Side-chain replacements in a nanobody against a TfoX C-terminal domain-containing protein

The target is a TfoX C-terminal domain-containing protein, or one domain of it, with the sequence: MGELSKLPNIGKIVEEQLNQVGIYTEEQLARLGSRQAWLKIQSIDSSACINRLMGLEGAIRKIKKTELPEDVKKELKEFYQEHKLPFY

The binder is a nanobody (VHH) with the starting sequence: QVQLVESGGALVQPGGSLRLSCAASGFISDFEYDRWYRQAPGKEREWVAGIIDDNGIAKYEDSVKGRFTISRDDARNTVYLQMNSLKPEDTAVYYCAKLSALNPYRFKTYWGQGTQVTVSS

Co-folded model of the target and the binder:
Amino acid sequence: MGELSKLPNIGKIVEEQLNQVGIYTEEQLARLGSRQAWLKIQSIDSSACINRLMGLEGAIRKIKKTELPEDVKKELKEFYQEHKLPFY
Amino acid sequence: QVQLVESGGALVQPGGSLRLSCAASGFISDFEYDRWYRQAPGKEREWVAGIIDDNGIAKYEDSVKGRFTISRDDARNTVYLQMNSLKPEDTAVYYCAKLSALNPYRFKTYWGQGTQVTVSS
């Protein structure tokens, strides 16, 4: 397992997806932010859901996605609804 | 201020082809997600295709997959939509859109004014 899978909410599969879209380090993930990272993952995995987006934000903050503040969750849900692609 | 100008819309027979262009001017951020939308009369605007940033990964709505191709020419700051095997149901005003990140938390979508595509039966 690489550097990213040591973060909360990120397992082997999510790390592999991040690597596929050019994100290899915690610094890269933090600089891009959860929203950009999620958009890139959605481009290779149309099943990327709101939980994936919340997991990435939690990873950046070094907390479990369930511990995200409610206003942050609301903002992420709004971003997800605006930018999710039709299911394929 | 970013401006987007679409061109290439025309009247074409079913089975024909068109290439739409979306030329961008103004400031462009490091993150860009270019998309095409279309709006038929009396209908809501719908997403057609998108091409994301540095990987050039493209994605398509099911009804155009295999017929339409989105591409980007960074040197000309232009995004294209190649449309093949056109059908009457593809008739719409086509809009390009550019999603740019202002920072990791704030995003802005810029829209063009649209170009008319008409596929006559």
């Amino acid at each position: 397992m690489g550097e990213l899978s040591k973060l909360p909410n990120i397992g082997k599969i999510v790390e592999e997806q991040l690597n596929q879209v050019g994100i290899y380090t915690e610094e890269q993930l933090a600089r891009l932010g959860s929203r950009q990272a999620w958009l890139k993952i959605q481009s290779i995995d149309s099943s990327a859901c709101i939980n994936r987006l919340m997991g990435l934000e939690g990873a950046i903050r070094k907390i479990k996605k369930t511990e995200l503040p409610e206003d942050v969750k609301k903002e992420l849900k709004e971003f997800y609804q605006e930018h999710k692609l039709p299911f394929y | 201020q970013v401006q987007l100008v679409e061109s290439g819309g025309a009247l074409v027979q079913p089975g024909g082809s068109l290439r739409l262009s979306c030329a961008a001017s103004g400031f462009i951020s490091d993150f860009e997600y270019d998309r095409w939308y279309r709006q038929a009369p009396g209908k809501e605007r719908e997403w057609v295709a998108g091409i994301i940033d540095d990987n050039g990964i493209a994605k398509y709505e099911d009804s155009v997959k295999g017929r339409f191709t989105i591409s980007r020419d960074d040197a000309r700051n232009t995004v294209y939509l190649q449309m093949n095997s056109l059908k009457p149901e593809d008739t719409a005003v086509y809009y390009c859109a550019k999603l740019s990140a202002l920072n990791p938390y704030r995003f802005k979508t810029y829209w063009g004014q649209g170009t008319q595509v008409t596929v006559s039966s």

The site is largely helical. In the starting complex, binder Phe31 and Tyr33 in CDR1, Ile52 in CDR2 and Leu99 in CDR3 gather around target Leu39, while binder Phe107 lies against target Arg35, Gln36 and Phe79. The nanobody's framework residues Trp47 and Asp62 meet the target's C-terminal loop. Residues are numbered sequentially along each chain, not by an antibody scheme.

All structures and binding effects described here are predicted by computation, and none is measured in the laboratory. Each candidate makes one replacement in the incumbent, the best design so far.

The first candidate carries L99I in CDR3, where the leucine touches target Leu39 and His83. The replacement is predicted to be helpful, and this candidate becomes the incumbent. Ile99 keeps only the His83 contact, but others appear elsewhere: binder Phe31 reaches target Lys40, binder Ile52 reaches target Ser43, and binder Arg35 forms a hydrogen bond to the backbone of target His83. Moving the branch of the side chain may let the surrounding surfaces settle together more closely.

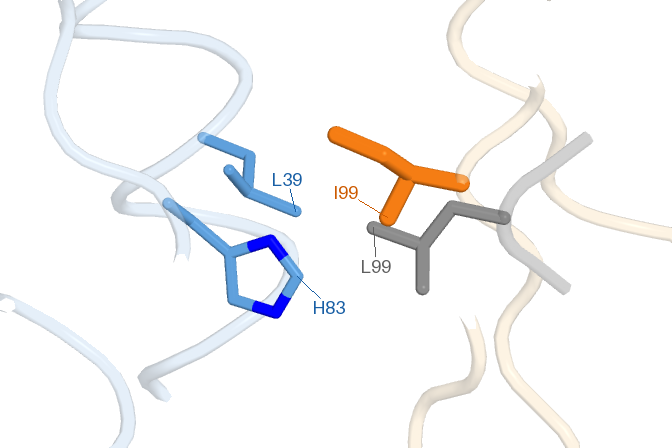
L99I beside target Leu39 and His83, with the old side chain in gray, the new one in orange and target residues in blue. The close-ups each come from a single predicted structure, whose polar contacts are dashed; some don't hold up in repeat predictions, and the text doesn't count them.

In CDR2, I52Q puts a polar amide in place of an isoleucine that rests on target Lys40 and Ser43. Predicted binding is reduced, so Ile52 stays. Glutamine touches the same residues and adds a hydrogen bond to Ser43. That bond may not repay the cost of taking the amide out of water, and the hydrocarbon stem of a lysine is a suitable partner for isoleucine.

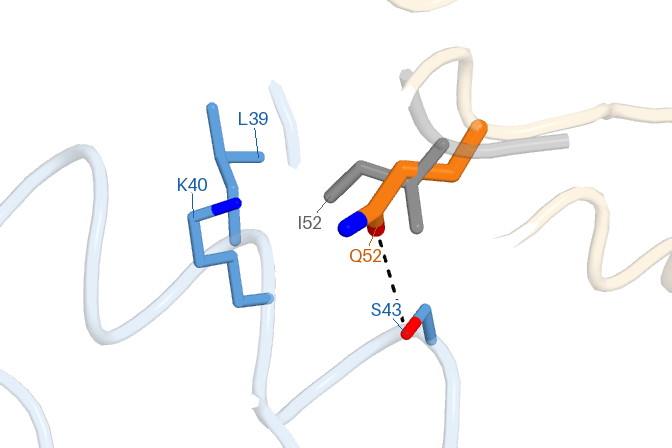
I52Q with target Leu39, Lys40 and Ser43.

I99R introduces a long, positively charged side chain where the CDR3 isoleucine meets target His83. The calculation strongly disfavors it, and Ile99 is kept. No reliable bound arrangement emerges, so there are no new contacts to interpret. A plausible inference is that this space cannot accommodate arginine's length and charge.

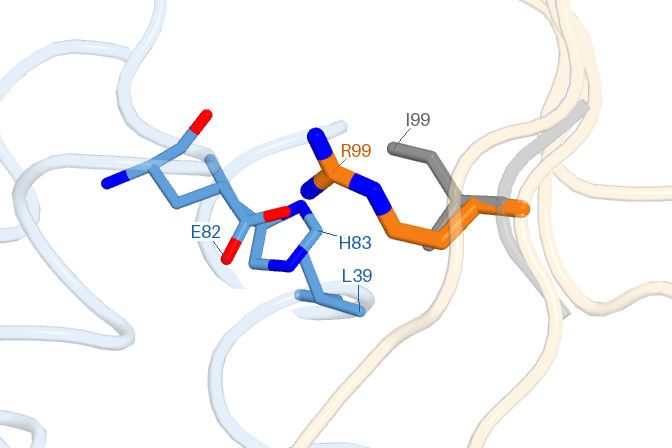
I99R laid onto the incumbent's pose, with target Leu39, Glu82 and His83.

Binder Arg35, in CDR1, hydrogen-bonds to the backbone of target His83 and lies against target Leu85. Its replacement by serine, R35S, is predicted to be very harmful and is not adopted. The nanobody can no longer be placed on the target with confidence. Serine can donate a hydrogen bond, but it is probably too short to reach either partner.

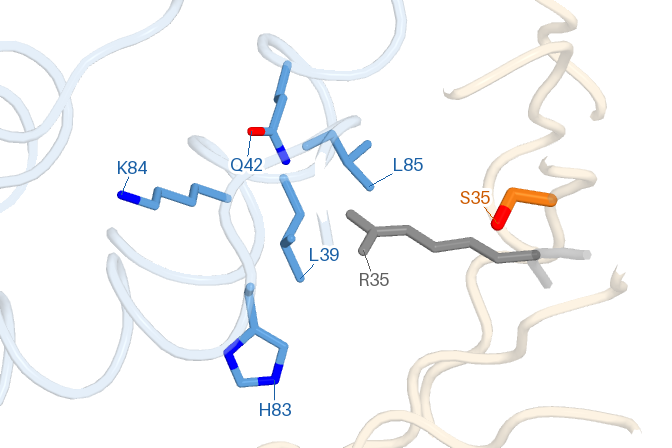
R35S with target Gln42, His83 and Leu85 among the nearby residues.

R35F offers the same stretch of target, His83 to Leu85, an aromatic ring in place of the binder's arginine. Predicted binding is greatly reduced, and the incumbent stands. The binding geometry is again uncertain. Phenylalanine has bulk but no side-chain hydrogen-bond donor, which suggests that filling the space is not enough.

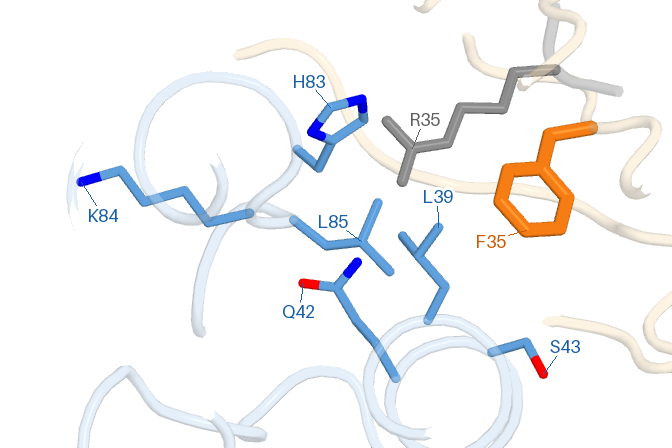
R35F with target Leu39, Gln42, Ser43 and His83 through Leu85.

The next candidate, K59R, conserves the positive charge of a CDR2 lysine that touches target Ser46. The replacement is predicted to be harmless, but with no clear gain Lys59 remains. Arginine hydrogen-bonds to target Ser46 and leans on target Ser43. These small polar residues appear to accept either long, flexible side chain about equally well.

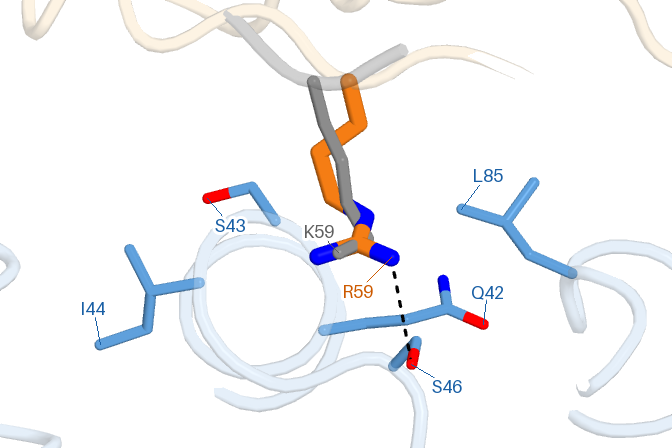
K59R with target Gln42, Ser43, Ile44, Ser46 and Leu85.

I99V shortens by one carbon the CDR3 side chain that contacts target His83. This candidate is disfavored by the calculation and is set aside. Valine still touches His83, so the contacts alone do not explain the difference. Since valine and isoleucine both branch next to the backbone, isoleucine's advantage probably depends on its volume as well as its shape.

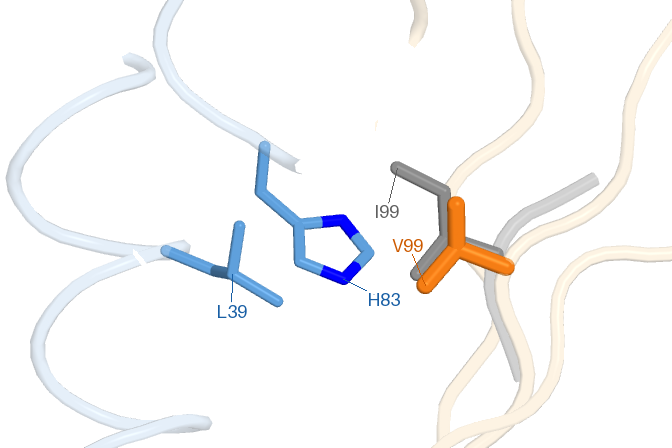
I99V with target Leu39 and His83.

In CDR1, the ring of Phe31 spans target Gln36, Leu39 and Lys40, and F31T exchanges it for a small polar side chain. Predicted binding is sharply reduced, so Phe31 is retained. Threonine touches only Gln36, and binder Lys59 loses its contact with target Ser46. The broad nonpolar face of the ring seems to cover this part of the helix in a way that threonine cannot.

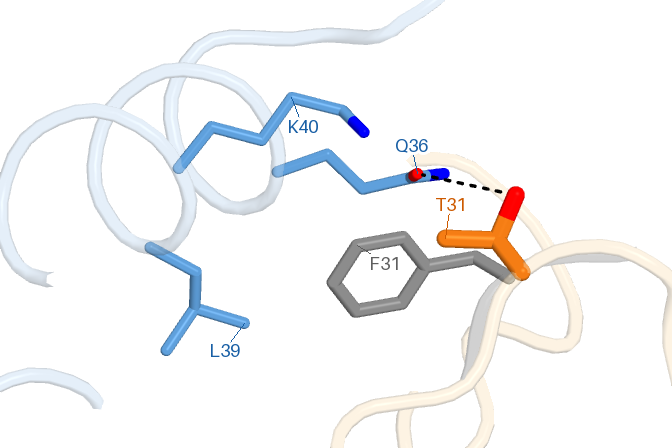
F31T with target Gln36, Leu39 and Lys40.

Y33W enlarges a nearby aromatic residue of CDR1, the tyrosine that sits on target Leu39. It is strongly disfavored by the calculation, and Tyr33 stays. Tryptophan touches target Gln36 as well as Leu39, but its neighbors pay for this: binder Phe31 loses target Leu39, binder Ile52 loses target Lys40, and binder Ile57 loses target Ile44. The larger ring probably acts as a wedge, gaining contact for itself while holding other residues away.

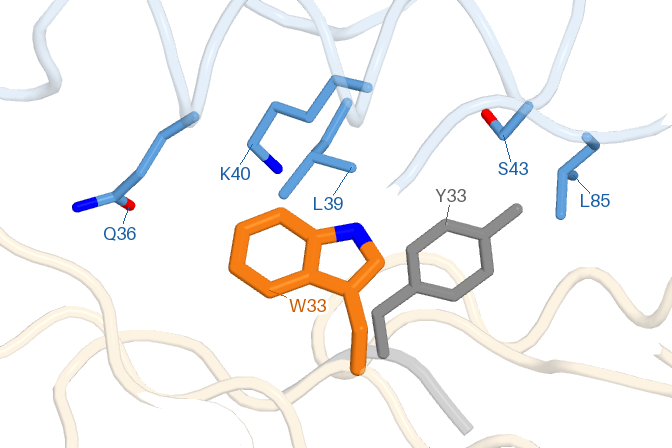
Y33W with target Gln36, Leu39, Lys40, Ser43 and Leu85.

F31Y adds a hydroxyl to the CDR1 ring that covers target Gln36, Leu39 and Lys40. The addition is predicted to be very harmful and is not carried forward. Tyrosine keeps only the Gln36 contact. Binder Ala101 now also touches that residue, but binder Ile52 and Lys59 part from target Lys40 and Ser46, respectively. The hydroxyl may lack room or a hydrogen-bonding partner, displacing the ring. Together with threonine, this points to a position that prefers a wholly nonpolar ring.

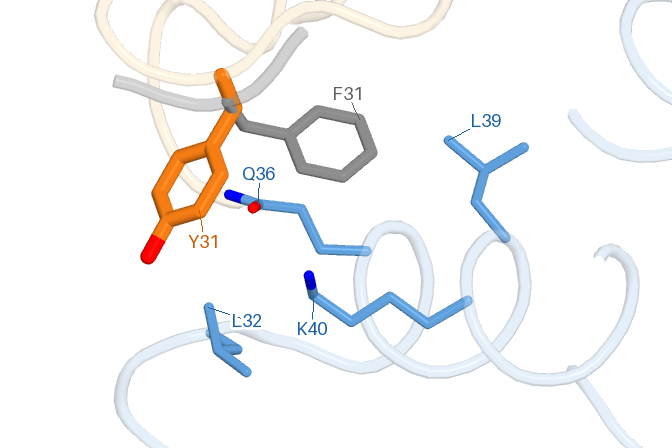
F31Y with target Leu32, Gln36, Leu39 and Lys40.

Tyr105 in CDR3 only grazes the target's Arg35, and Y105E places a negative charge near that positive residue. Predicted binding is greatly reduced, and the incumbent is kept. The calculation finds no dependable pose, so there is no evidence of a salt bridge. The tyrosine's faint contact does not account for so large an effect; one possibility is that its ring supports the shape of CDR3.

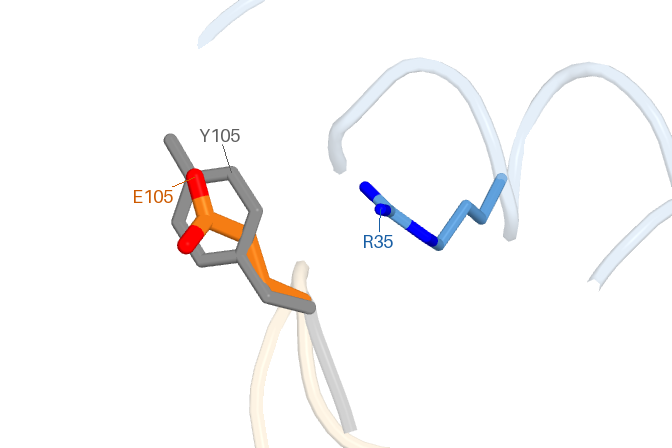
Y105E with target Arg35.

N55I puts a nonpolar side chain in CDR2, where the asparagine makes only glancing contact with target Val21. Predicted binding is improved, and this candidate, carrying both L99I and N55I, becomes the incumbent. Ile55 rests against target Val21 and Lys40. The valine and the stem of the lysine probably form a hydrophobic patch that isoleucine covers better than an amide does.

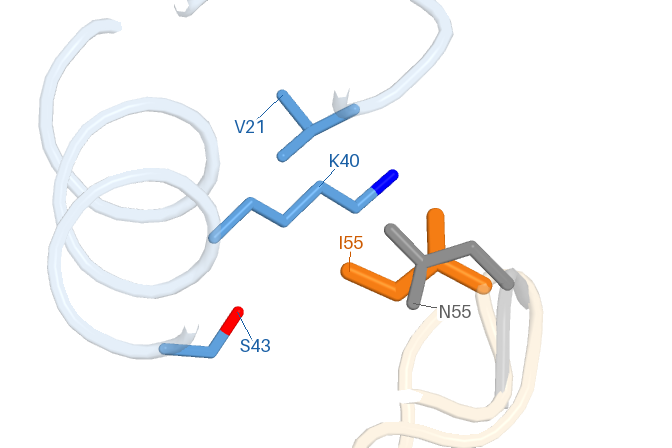
N55I with target Val21, Lys40 and Ser43.

In CDR3, P104K exchanges a rigid proline for a flexible lysine at a position that brushes target Arg31, Leu32, Gly33 and Arg35. Predicted binding is essentially unchanged, and Pro104 is retained. Lysine touches target Gly33 and hydrogen-bonds to the backbone of target Ala30. At the edge of the site, competition from water and added flexibility may cancel what that bond offers.

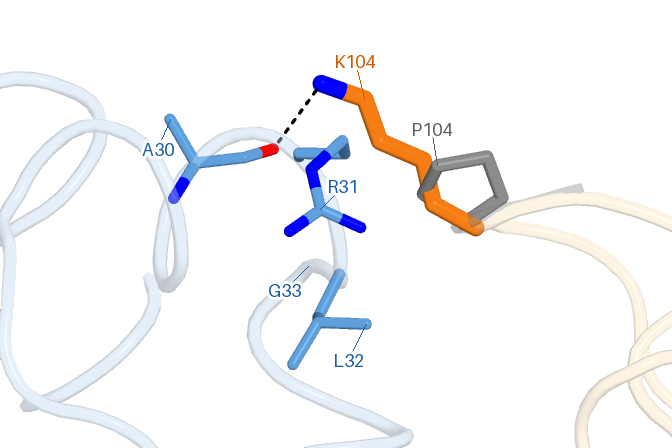
P104K with target Ala30, Arg31, Leu32 and Gly33.

I99G removes altogether the CDR3 side chain that lies on target His83. The calculation strongly disfavors this candidate, so Ile99 stays. No convincing placement on the target is found. Glycine probably leaves a cavity and loosens the loop, in keeping with the milder penalty for trimming the side chain to valine.

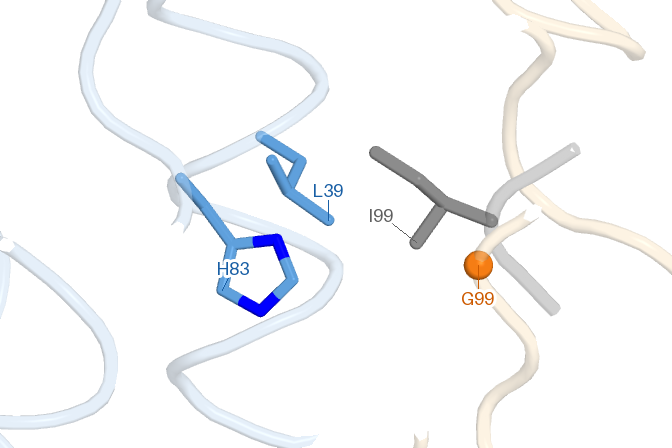
I99G with target Leu39 and His83.

D53N neutralizes a CDR2 aspartate that has no persistent contact with the target. The replacement is favored by the calculation and joins L99I and N55I in the incumbent. Asparagine makes no lasting contact either, so direct interactions do not explain the gain. Removing the charge may alter the loop's preferred shape or ease repulsion from the adjacent binder Asp54.

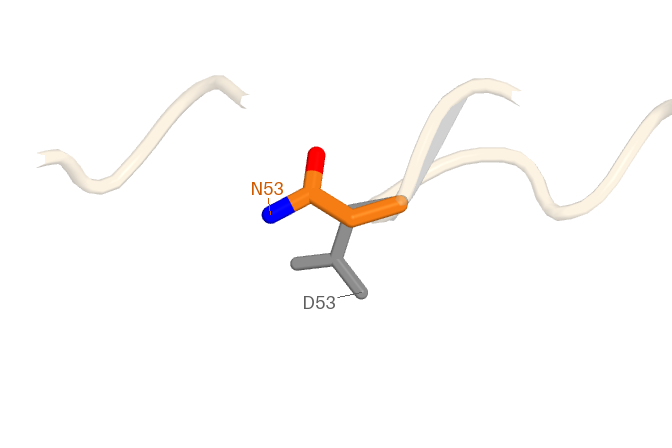
D53N, with no target residue close enough to be drawn.

R35T places a short, branched, hydroxyl-bearing side chain in CDR1, where the arginine bonds to the backbone of target His83 and touches target Leu85. It is predicted to be very harmful, and the arginine is kept. Threonine maintains no contact with the target. Taken with serine and phenylalanine, it suggests that this position needs both reach and a hydrogen-bond donor.

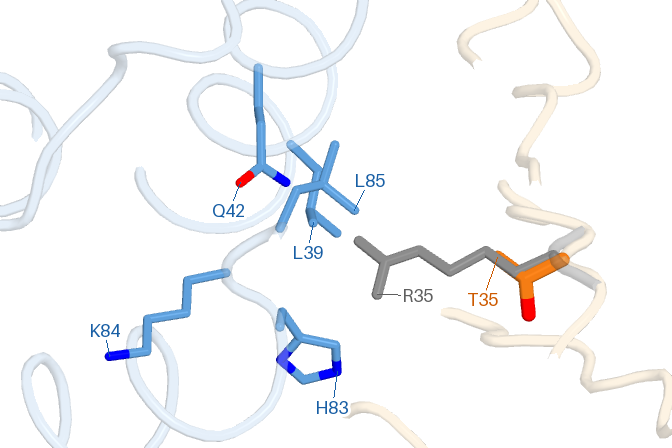
R35T with target Leu39, Gln42 and His83 through Leu85.

The best design overall combines D53N, N55I and L99I. Its predicted binding is greatly improved over the start, and its interface is modeled with confidence. Its sequence is: QVQLVESGGALVQPGGSLRLSCAASGFISDFEYDRWYRQAPGKEREWVAGIINDIGIAKYEDSVKGRFTISRDDARNTVYLQMNSLKPEDTAVYYCAKISALNPYRFKTYWGQGTQVTVSS

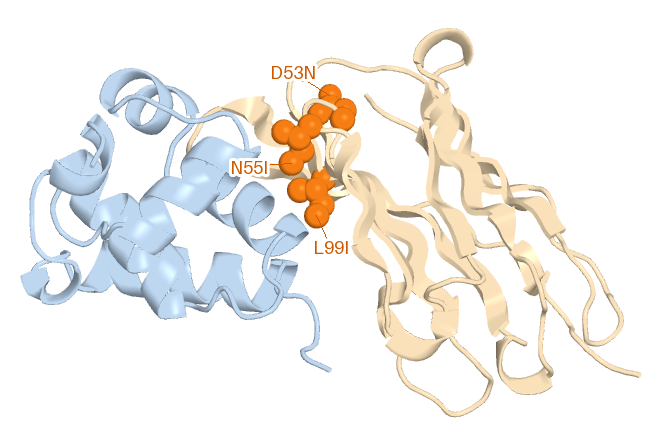
The whole final complex, with the target in pale blue, the binder in pale orange and the side chains that differ from the start as orange spheres.

For this target, the predictions favor closely fitted, largely nonpolar coverage of the helix bearing Gln36, Leu39 and Lys40. The binder supplies it with phenylalanine at 31, tyrosine at 33 and isoleucine at 52, and isoleucine at 55 extends the coverage to target Val21. Around target His83, they favor a medium-sized, branched hydrophobic residue at binder position 99, with isoleucine the best of those tried, and an arginine at binder position 35 to reach the target's backbone. They also prefer asparagine to aspartate at binder position 53 and tyrosine to glutamate at 105, despite little or no direct contact.

Other contacts complete the modeled interface, although no candidate tests them. Binder Phe107 lies on target Arg35, Gln36, Leu39 and Phe79, binder Asp54 forms a salt bridge with target Lys40, and binder Ile57 meets target Ile44. In the framework, Trp47 covers target Leu85 and Pro86, and Asp62 touches target Tyr88.

The predictions disfavor a smaller polar residue or an added hydroxyl at binder position 31, a larger ring at 33, a short or aromatic residue at 35, an amide at 52, and a smaller or positively charged residue at 99. Arginine at 59 and lysine at 104 are tolerated, but their new hydrogen bonds bring no clear predicted gain.